# Side-chain replacements in a minibinder against a helicase-domain protein

The target was a helicase superfamily 3 single-stranded DNA/RNA virus domain-containing protein from Alphaproteobacteria, possibly a single domain of it.

Target sequence: MKIENDNSQLTIEMPKRTALDREDFLVNARNKSAVEFIDNFYKEPIKRGILIGPKGCGKTHLVNVLCKSLEGINWSFLSSENRDIYNIFNANDVIIIEDINNFNSKQKEDFLFHSINLSKELSKALLLTSSLKVSKLNFKTLDLVSRLEAMNTAFIEEPDDTLMEALIIKLFNDRQLLVKPNTVNFLMQRIERSYLGVSEIIELIDKVSLSQKKSVSIKLIKALID

Starting design, an 84-residue minibinder: NEAAYEAFRYFNSAIDEAPSLPPEDRIIFLAAAQALVSFAKGYITYEELLKYYSSFDDTDSEFIKKAIAEMRKKAKEIEEKLKQ

In silico complex, binder last:
């Protein structure tokens, strides 16, 4: 059933968007070294690195934090489909290639290898992201694997219990839902301990709560996940 | 806004302290801290926040009692600034 109430029921336009700012990123022991890595990335003498973490862990958020911190510095994302690699590197100080775990061809391996060499030759910063450790990427090009293993690496680990609890609470808050502690505890006992799993279930609960005009409760959640 | 930023920093620091707490207190502490963020962002009213905090009044935990009292004080300071 569609919500037919006044404009206060059309919360889609209300300021519930989380900004991709440093201040909105939860920091704890599971991700602190990655946050420090990003904060210091452009300041380091060696500016080639890999940010590794499971899907939904905030890799893209931290990349955006880096980009916003680069005032007055040219930066660009680079896709393996781009045919103008040299000019991208030449025009920019920081180059970002995301999700190298999706590189599944010799062409993409050659692209990545070439990009690493250009970063070195032109003294340009290069940041890579991946949902998998280098050892798990199954790249066939041994020189590429060697180059990746030599890069500075930061990891975002799956959440511990405290971060899971905080994420559940914050994700409901971002949707302007104030939940009882026993609802959080109920979810902790049933949902997958992953960033993606938390994000997906909170989104589903929010959508159902809105469409059915029901408050978020253990009863509503049981109907969804049982 | 400065109040929302300060409240979020408080919430994030609560994440660092929370592992030292019993599980039941941990969730209350985190929920109360994030509720302060919700108030500072304008997602809930001051009255709604105080009612939420009052739902924790029967806790046996001295840590939670002190934490809620501190958060009530922070909420009052934010409310007074918003009325200026």
């Amino acid at each position: 059933m569609k919500i037919e109430n006044d404009n206060s029921q059309l919360t889609i336009e209300m300021p519930k968007r989380t900004a991709l700012d440093r201040e909105d990123f939860l920091v704890n022991a599971r991700n602190k070294s990655a946050v420090e890595f990003i904060d210091n990335f452009y300041k380091e003498p060696i500016k080639r690195g890999i940010l590794i973490g499971p899907k939904g862990c905030g890799k893209t958020h931290l990349v955006n934090v880096l980009c916003k911190s680069l005032e007055g510095i040219n930066w660009s994302f680079l896709s393996s489909e781009n045919r103008d690699i040299y000019n991208i590197f030449n025009a920019n100080d920081v180059i970002i290639i995301e999700d190298i775990n999706n590189f599944n061809s010799k062409q993409k391996e050659d692209f990545l290898f070439h990009s690493i060499n250009l970063s070195k030759e032109l003294s340009k910063a290069l940041l890579l992201t991946s949902s998998l450790k280098v050892s798990k990427l199954n790249f066939k090009t041994l020189d590429l694997v060697s180059r990746l293993e030599a890069m500075n690496t930061a990891f975002i680990e799956e959440p511990d219990d405290t971060l899971m609890e905080a994420l559940i609470i914050k994700l409901f808050n971002d949707r302007q839902l104030l939940v009882k502690p026993n609802t959080v505890n109920f979810l902790m006992q049933r949902i997958e301990r992953s960033y993606l799993g938390v994000s997906e279930i909170i989104e589903l609960i929010d959508k159902v709560s809105l469409s059915q005009k029901k408050s978020v409760s253990i009863k509503l959640i049981k109907a969804l996940i049982d | 806004n400065e109040a929302a930023y300060e409240a979020f920093r408080y919430f994030n620091s609560a994440i660092d302290e929370a592992p030292s707490l019993p599980p039941e207190d941990r969730i209350i502490f985190l929920a109360a801290a994030q509720a302060l963020v919700s108030f500072a962002k304008g997602y809930i009213t001051y009255e709604e926040l105080l009612k939420y905090y009052s739902s924790f009044d029967d806790t046996d935990s001295e840590f939670i009692k002190k934490a809620i009292a501190e958060m009530r004080k922070k909420a009052k300071e934010i409310e007074e600034k918003l009325k200026q």

The binder's first helix lay along a target stretch from Glu23 to Val27 and also reached Ala166. Its second helix ran against the target helix bearing Thr162, Glu165, Ile169 and Asn173, while its third met the target loop containing Leu178 and Val179, along with neighboring Pro181.

All structures and outcomes here came from computation, and none was measured experimentally. Each variant was compared with the reference, the best design up to that point. Residues belong to the binder unless marked as the target's.

## 1. Gln34Met and Lys41Arg

In helix 2, Gln34 rested against target Ile169, Lys170 and Asn173, while Lys41 only grazed target Asp24 and Asp174. With Gln34Met and Lys41Arg, the binder's predicted grip stayed about as it was.

Met34 kept the same neighbors, Arg41 formed a salt bridge with target Asp174, and Ala35 met target Leu178. These additions brought no evident benefit, and the starting design remained the reference.

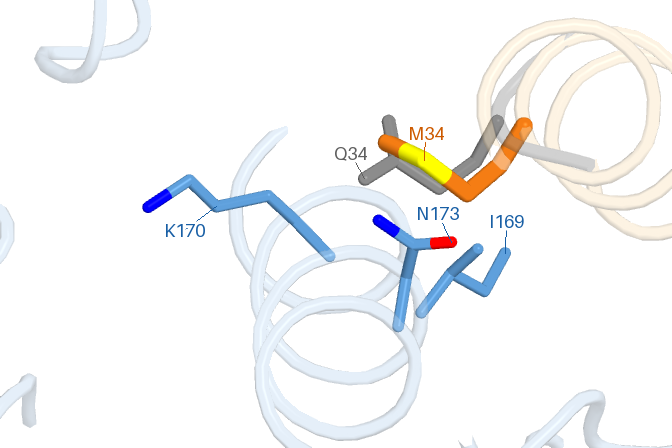
Gln34Met beside target Ile169, Lys170 and Asn173, with the old side chain gray, the new one orange and target residues blue. The close-ups each come from a single predicted structure, whose polar contacts are dashed; the description keeps to bonds found in a majority of the models.

## 2. Ile27Val

Ile27, in helix 2, nestled among target Glu165, Pro181, Val184 and Asn185. Modeling suggested that, upon Ile27Val, the binder roughly retained its affinity.

Valine no longer reached target Asn185 but kept the other contacts, and Lys41 paired with target Asp24. A smaller branched hydrophobic residue apparently sufficed, though it was not adopted.

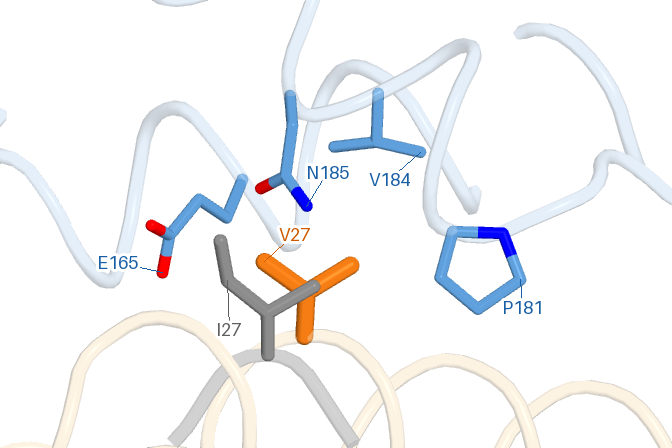
Ile27Val with target Glu165, Pro181, Val184 and Asn185.

## 3. Arg26Phe and Tyr43Phe

Arg26, in helix 2, lay against target Thr162 and formed a salt bridge with target Glu165, while the loop residue Tyr43 touched target Gln176. Carrying Arg26Phe and Tyr43Phe, the binder was predicted to bind more loosely than the reference.

Phe26 kept arginine's neighbors but could not pair with a charge, and Phe43 added contact with target Asp174. The lost salt bridge was a plausible cause, although the replacements were not separated. Both were dropped.

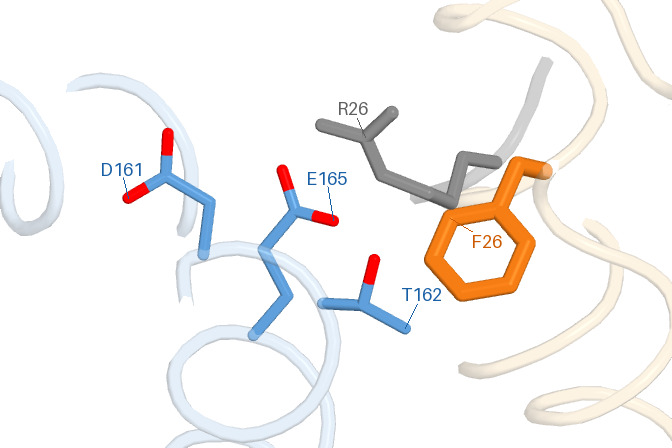
Arg26Phe with target Asp161, Thr162 and Glu165.

## 4. Lys41Arg

Lys41 sat just within reach of target Asp24 and Asp174. The Lys41Arg variant was expected to bind about as well as the reference.

This time arginine paired with target Asp24, while Phe8 lost contact with target Lys170. Salt bridges at an interface's edge compete with water, which may explain the indifference. Lysine stayed.

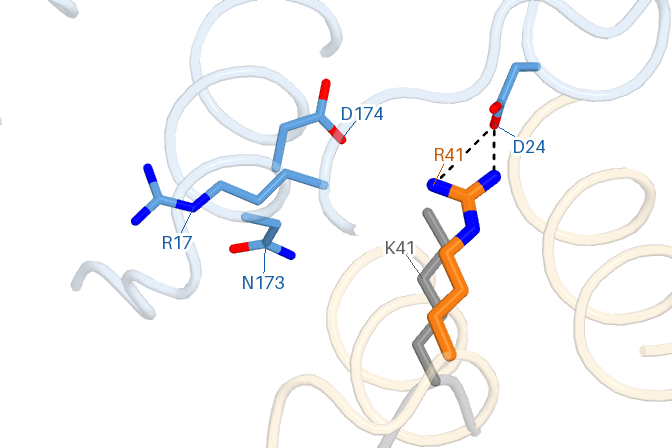
Lys41Arg with target Arg17, Asp24, Asn173 and Asp174.

## 5. Asp16Ala and Ile27Lys

Asp16, in helix 1, brushed target Val27 and Asn28, and Ile27 occupied the patch around target Pro181 and Val184. With Asp16Ala and Ile27Lys, the modeled hold on the target was far weaker.

Ala16 made no lasting contact. Lys27 formed a salt bridge with target Glu165 but abandoned target Pro181 and Val184. Losing that nonpolar contact probably outweighed the new charge pair, though alanine may have contributed. Neither was kept.

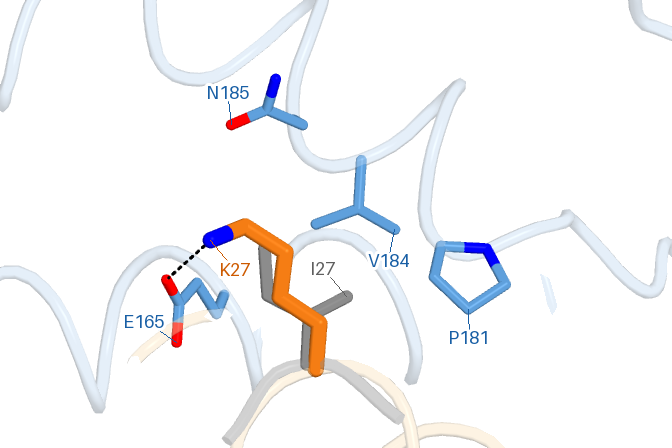
Ile27Lys with target Glu165, Pro181, Val184 and Asn185.

## 6. Ile27Ser and Ala31Ile

One helical turn from Ile27 and its patch, Ala31 scarcely reached target Ile169 and Pro181. For Ile27Ser with Ala31Ile, the computation gave weaker binding.

Ser27 hydrogen-bonded to target Glu165 and Asn185 and still touched target Pro181, but not Val184. Ile31 settled against target Ile169 and Pro181, while Leu30 lost target Ala166 and Tyr52 lost target Leu178. Either serine's polarity or crowding by isoleucine could have been responsible, and the pair was discarded.

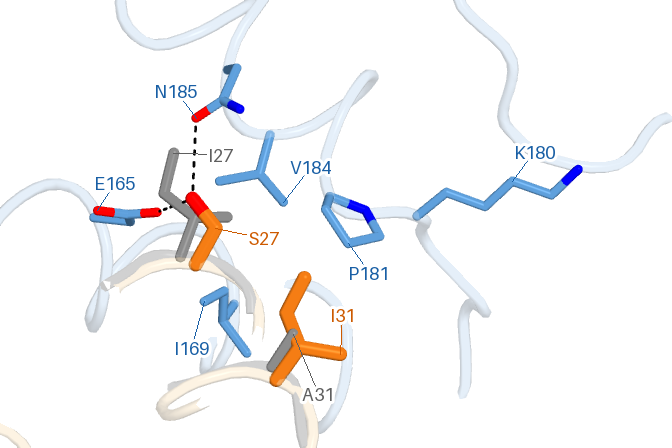
Ile27Ser and Ala31Ile with target Glu165, Ile169, Lys180, Pro181, Val184 and Asn185.

## 7. Arg26Asn and Ile27Asn

Arg26 supplied the salt bridge to target Glu165, and Ile27 covered the adjoining nonpolar surface. Arg26Asn and Ile27Asn together loosened the predicted grip greatly.

Asn26 made just a hydrogen bond to target Glu165, and Asn27 one to target Asn185. These short polar side chains seemingly could not make up for the lost charge pairing and packing. The reference stood.

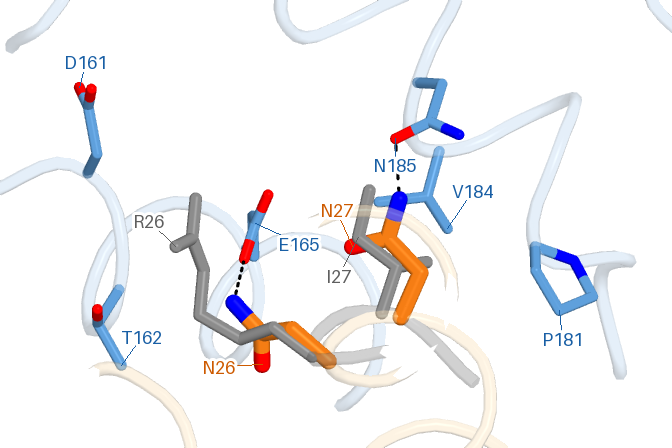
Arg26Asn and Ile27Asn with target Asp161, Thr162, Glu165, Pro181, Val184 and Asn185.

## 8. Pro23Lys

Pro23, early in helix 2, had no persistent contact with the target. Modeling suggested that Pro23Lys left affinity essentially unchanged.

Lys23 hydrogen-bonded to target Asn185, but a flexible side chain at the periphery probably gained little by trading water for that partner. Proline was retained.

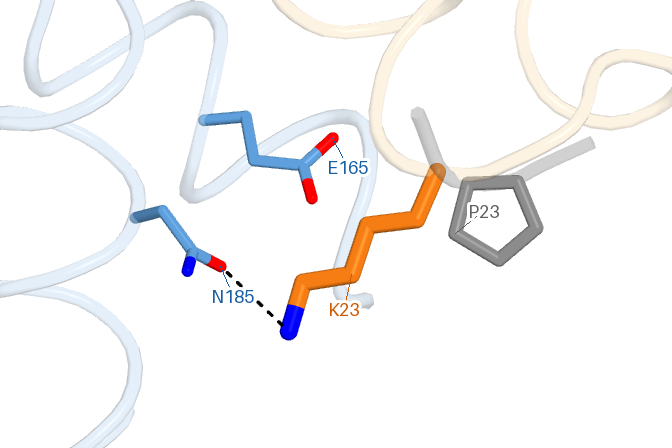
Pro23Lys with target Glu165 and Asn185.

## 9. Phe8Met and Gln34Met

Phe8, in helix 1, pressed against target Glu23, Asp24, Leu26 and Lys170, and Gln34 against target Ile169, Lys170 and Asn173. With Phe8Met and Gln34Met, the binder was predicted to bind more tightly, and this variant became the reference.

Met8 kept phenylalanine's partners except target Leu26, Met34 kept glutamine's, and Ala35 met target Leu178. Flexible methionines may have fitted better around the aliphatic stem of target Lys170. Gln34Met had brought no gain in variant 1, hinting that Met8 mattered, but Phe8Met was never tried alone.

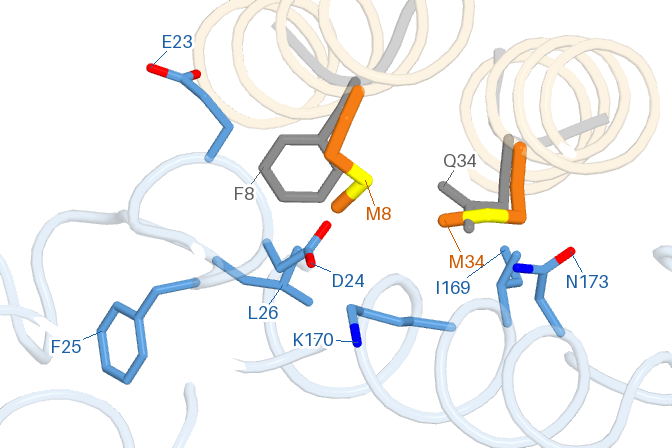
Phe8Met and Gln34Met with target Glu23, Asp24, Phe25, Leu26, Ile169, Lys170 and Asn173.

## 10. Lys51Gln and Tyr52Lys

In helix 3, Lys51 made no regular target contact, whereas Tyr52 leaned on target Leu178 and hydrogen-bonded to the backbone of target Val179. The variant with Lys51Gln and Tyr52Lys was expected to bind worse.

Gln51 stayed clear of the target, Lys52 only skimmed target Val179, and Ala35 lost target Leu178. Removing tyrosine's ring and hydroxyl was the likelier cause. Neither replacement was carried forward.

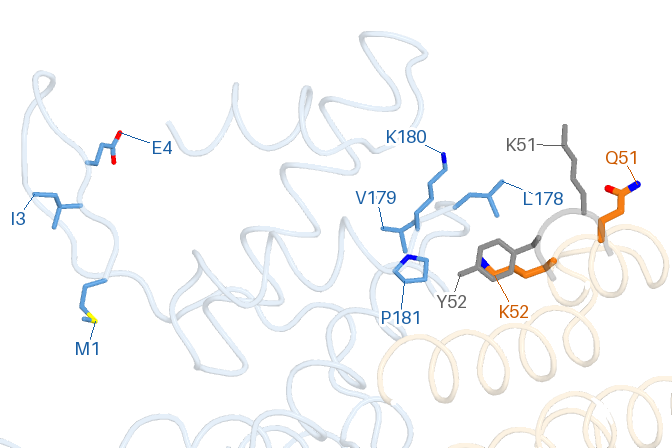
Lys51Gln and Tyr52Lys with target Met1, Ile3, Glu4, Leu178, Val179, Lys180 and Pro181.

## 11. Asp16Gln

In the current reference, Asp16 made only glancing contact with target Val27. In the Asp16Gln variant, the computed hold was stronger, making it the new reference.

Gln16 hydrogen-bonded to the backbone of target Val27. Asn12 gained a bond to the backbone of target Phe25 and Ala31 met target Pro181, although Ser38 lost its bond to target Asn173. Longer, uncharged and able to donate hydrogen bonds, glutamine probably suited this loop's backbone better than aspartate did.

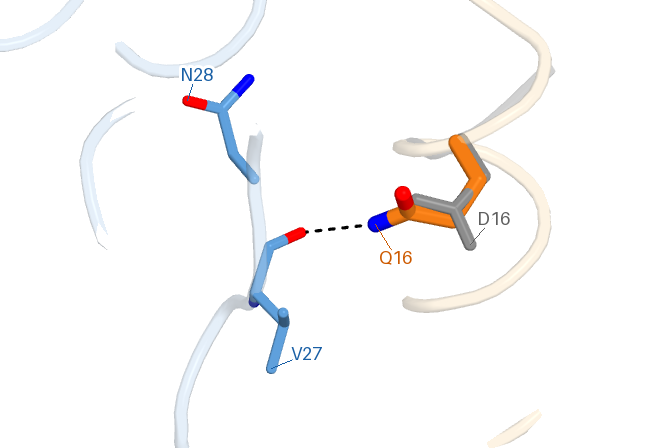
Asp16Gln with target Val27 and Asn28.

## 12. Phe56Met

Phe56, in helix 3, rested on target Pro181. The computed result for Phe56Met was essentially unaltered binding.

Met56 covered the same proline, suggesting that nonpolar bulk served without an aromatic ring. Leu30 gained target Glu165 while Ala31 lost target Pro181. Phenylalanine remained.

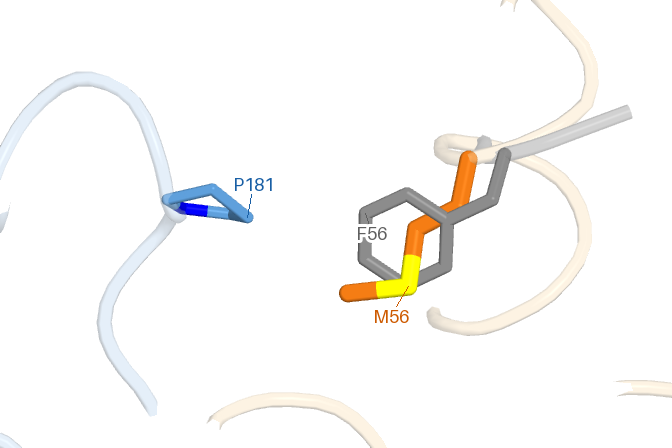
Phe56Met with target Pro181.

## 13. Pro19Trp and Leu30Phe

Pro19, in helix 1, touched target Thr162, and Leu30, in helix 2, touched target Ala166. Pro19Trp and Leu30Phe left the predicted grip much as it was.

Trp19 found no stable partner, while Phe30 spread across target Thr162, Glu165 and Ala166, and Arg26 packed less against target Glu165. Gains and losses may have canceled. The reference was unchanged.

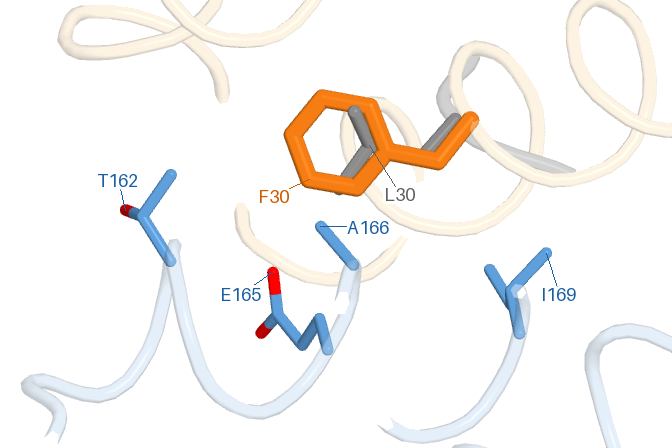
Leu30Phe with target Thr162, Glu165, Ala166 and Ile169.

## 14. Tyr43Ile

Tyr43 now lay against target Asn173 and Gln176. Modeling suggested that the binder kept about the same affinity upon Tyr43Ile.

Ile43 retained only target Gln176, while Ile44 reached target Leu178 and Ser38 regained its bond to target Asn173. Tyrosine stayed, but its apparent dispensability pointed further toward Arg26Phe as the trouble in variant 3.

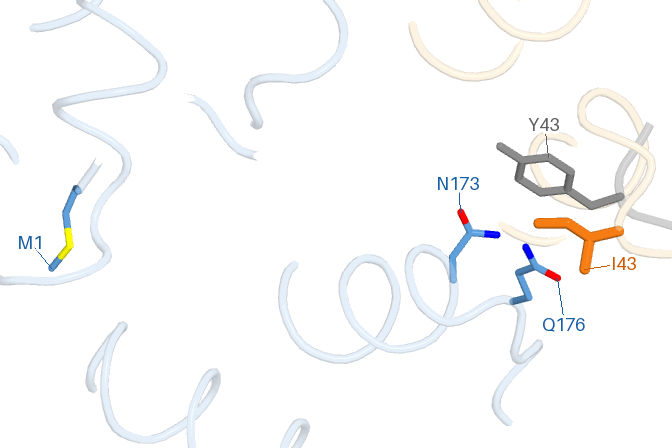
Tyr43Ile with target Met1, Asn173 and Gln176.

## 15. Ile27Phe and Tyr52Trp

Ile27 sat against target Glu165, Pro181, Val184 and Asn185, and Tyr52 engaged target Leu178 and Val179. With Ile27Phe and Tyr52Trp, the binder was predicted to bind more loosely.

Phe27 kept isoleucine's partners, but Arg26 lost its packing against target Thr162 and Glu165, and Leu30 left target Ala166. Trp52 touched target Leu178, Val179 and Lys180 without the backbone hydrogen bond. Excess bulk, the missing bond or both could have been to blame. Neither replacement was kept.

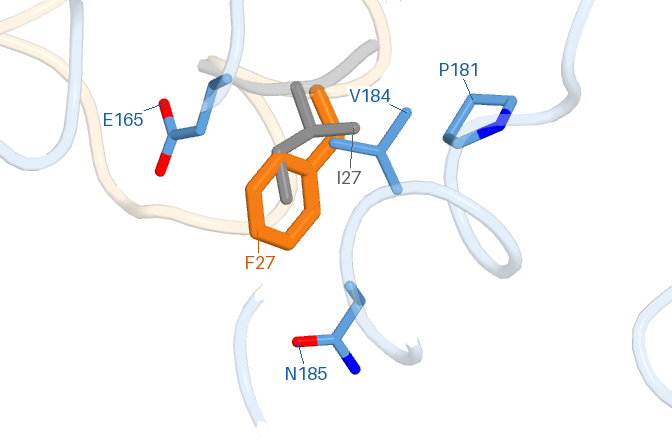
Ile27Phe with target Glu165, Pro181, Val184 and Asn185.

## 16. Arg9Leu

Arg9, in helix 1, made marginal contact with target Glu23. The Arg9Leu variant was expected to bind about as well as the reference.

Leu9 was equally marginal, and Asn12 lost its bond to the backbone of target Phe25. Position 9 apparently contributed little, and arginine stayed.

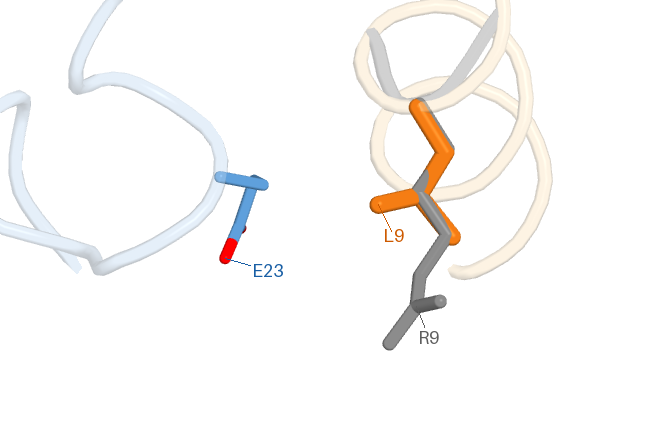
Arg9Leu with target Glu23.

## What this target wants from a binder

The best design was variant 11, carrying Phe8Met, Asp16Gln and Gln34Met. It was predicted to bind far better than the starting design, with a confidently modeled interface.

Final sequence: NEAAYEAMRYFNSAIQEAPSLPPEDRIIFLAAAMALVSFAKGYITYEELLKYYSSFDDTDSEFIKKAIAEMRKKAKEIEEKLKQ

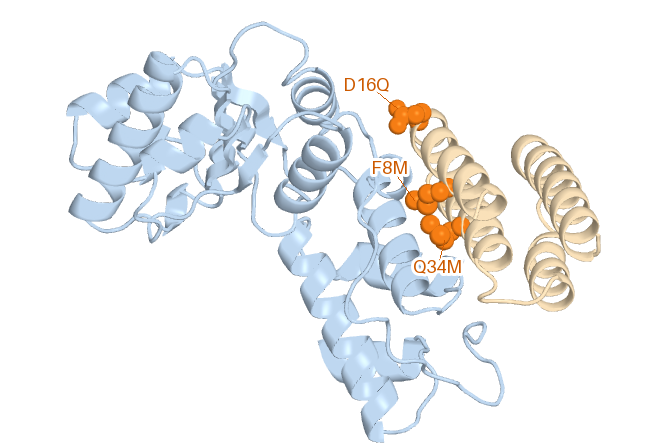
The final complex, with the target pale blue, the binder pale orange and side chains differing from the start as orange spheres.

Along helix 1, the predictions favored glutamine at 16, which joined Asn12 in hydrogen-bonding to the target backbone between Glu23 and Val27. They also favored methionines at 8 and 34, as a pair, around target Lys170. Phe11 and Ile15 covered target Leu26 and Ala166 but were never varied.

In helices 2 and 3, they favored a compact branched hydrophobic residue at 27 against target Pro181 and Val184, arginine at 26 opposite target Glu165, and tyrosine at 52 for both packing and backbone bonding. Phenylalanine or methionine served at 56.

The changes to avoid, though tested only in paired replacements, were polar, charged or aromatic residues at 27 and the loss of Arg26 or Tyr52. New peripheral polar contacts at 23 or 41 brought no predicted gain.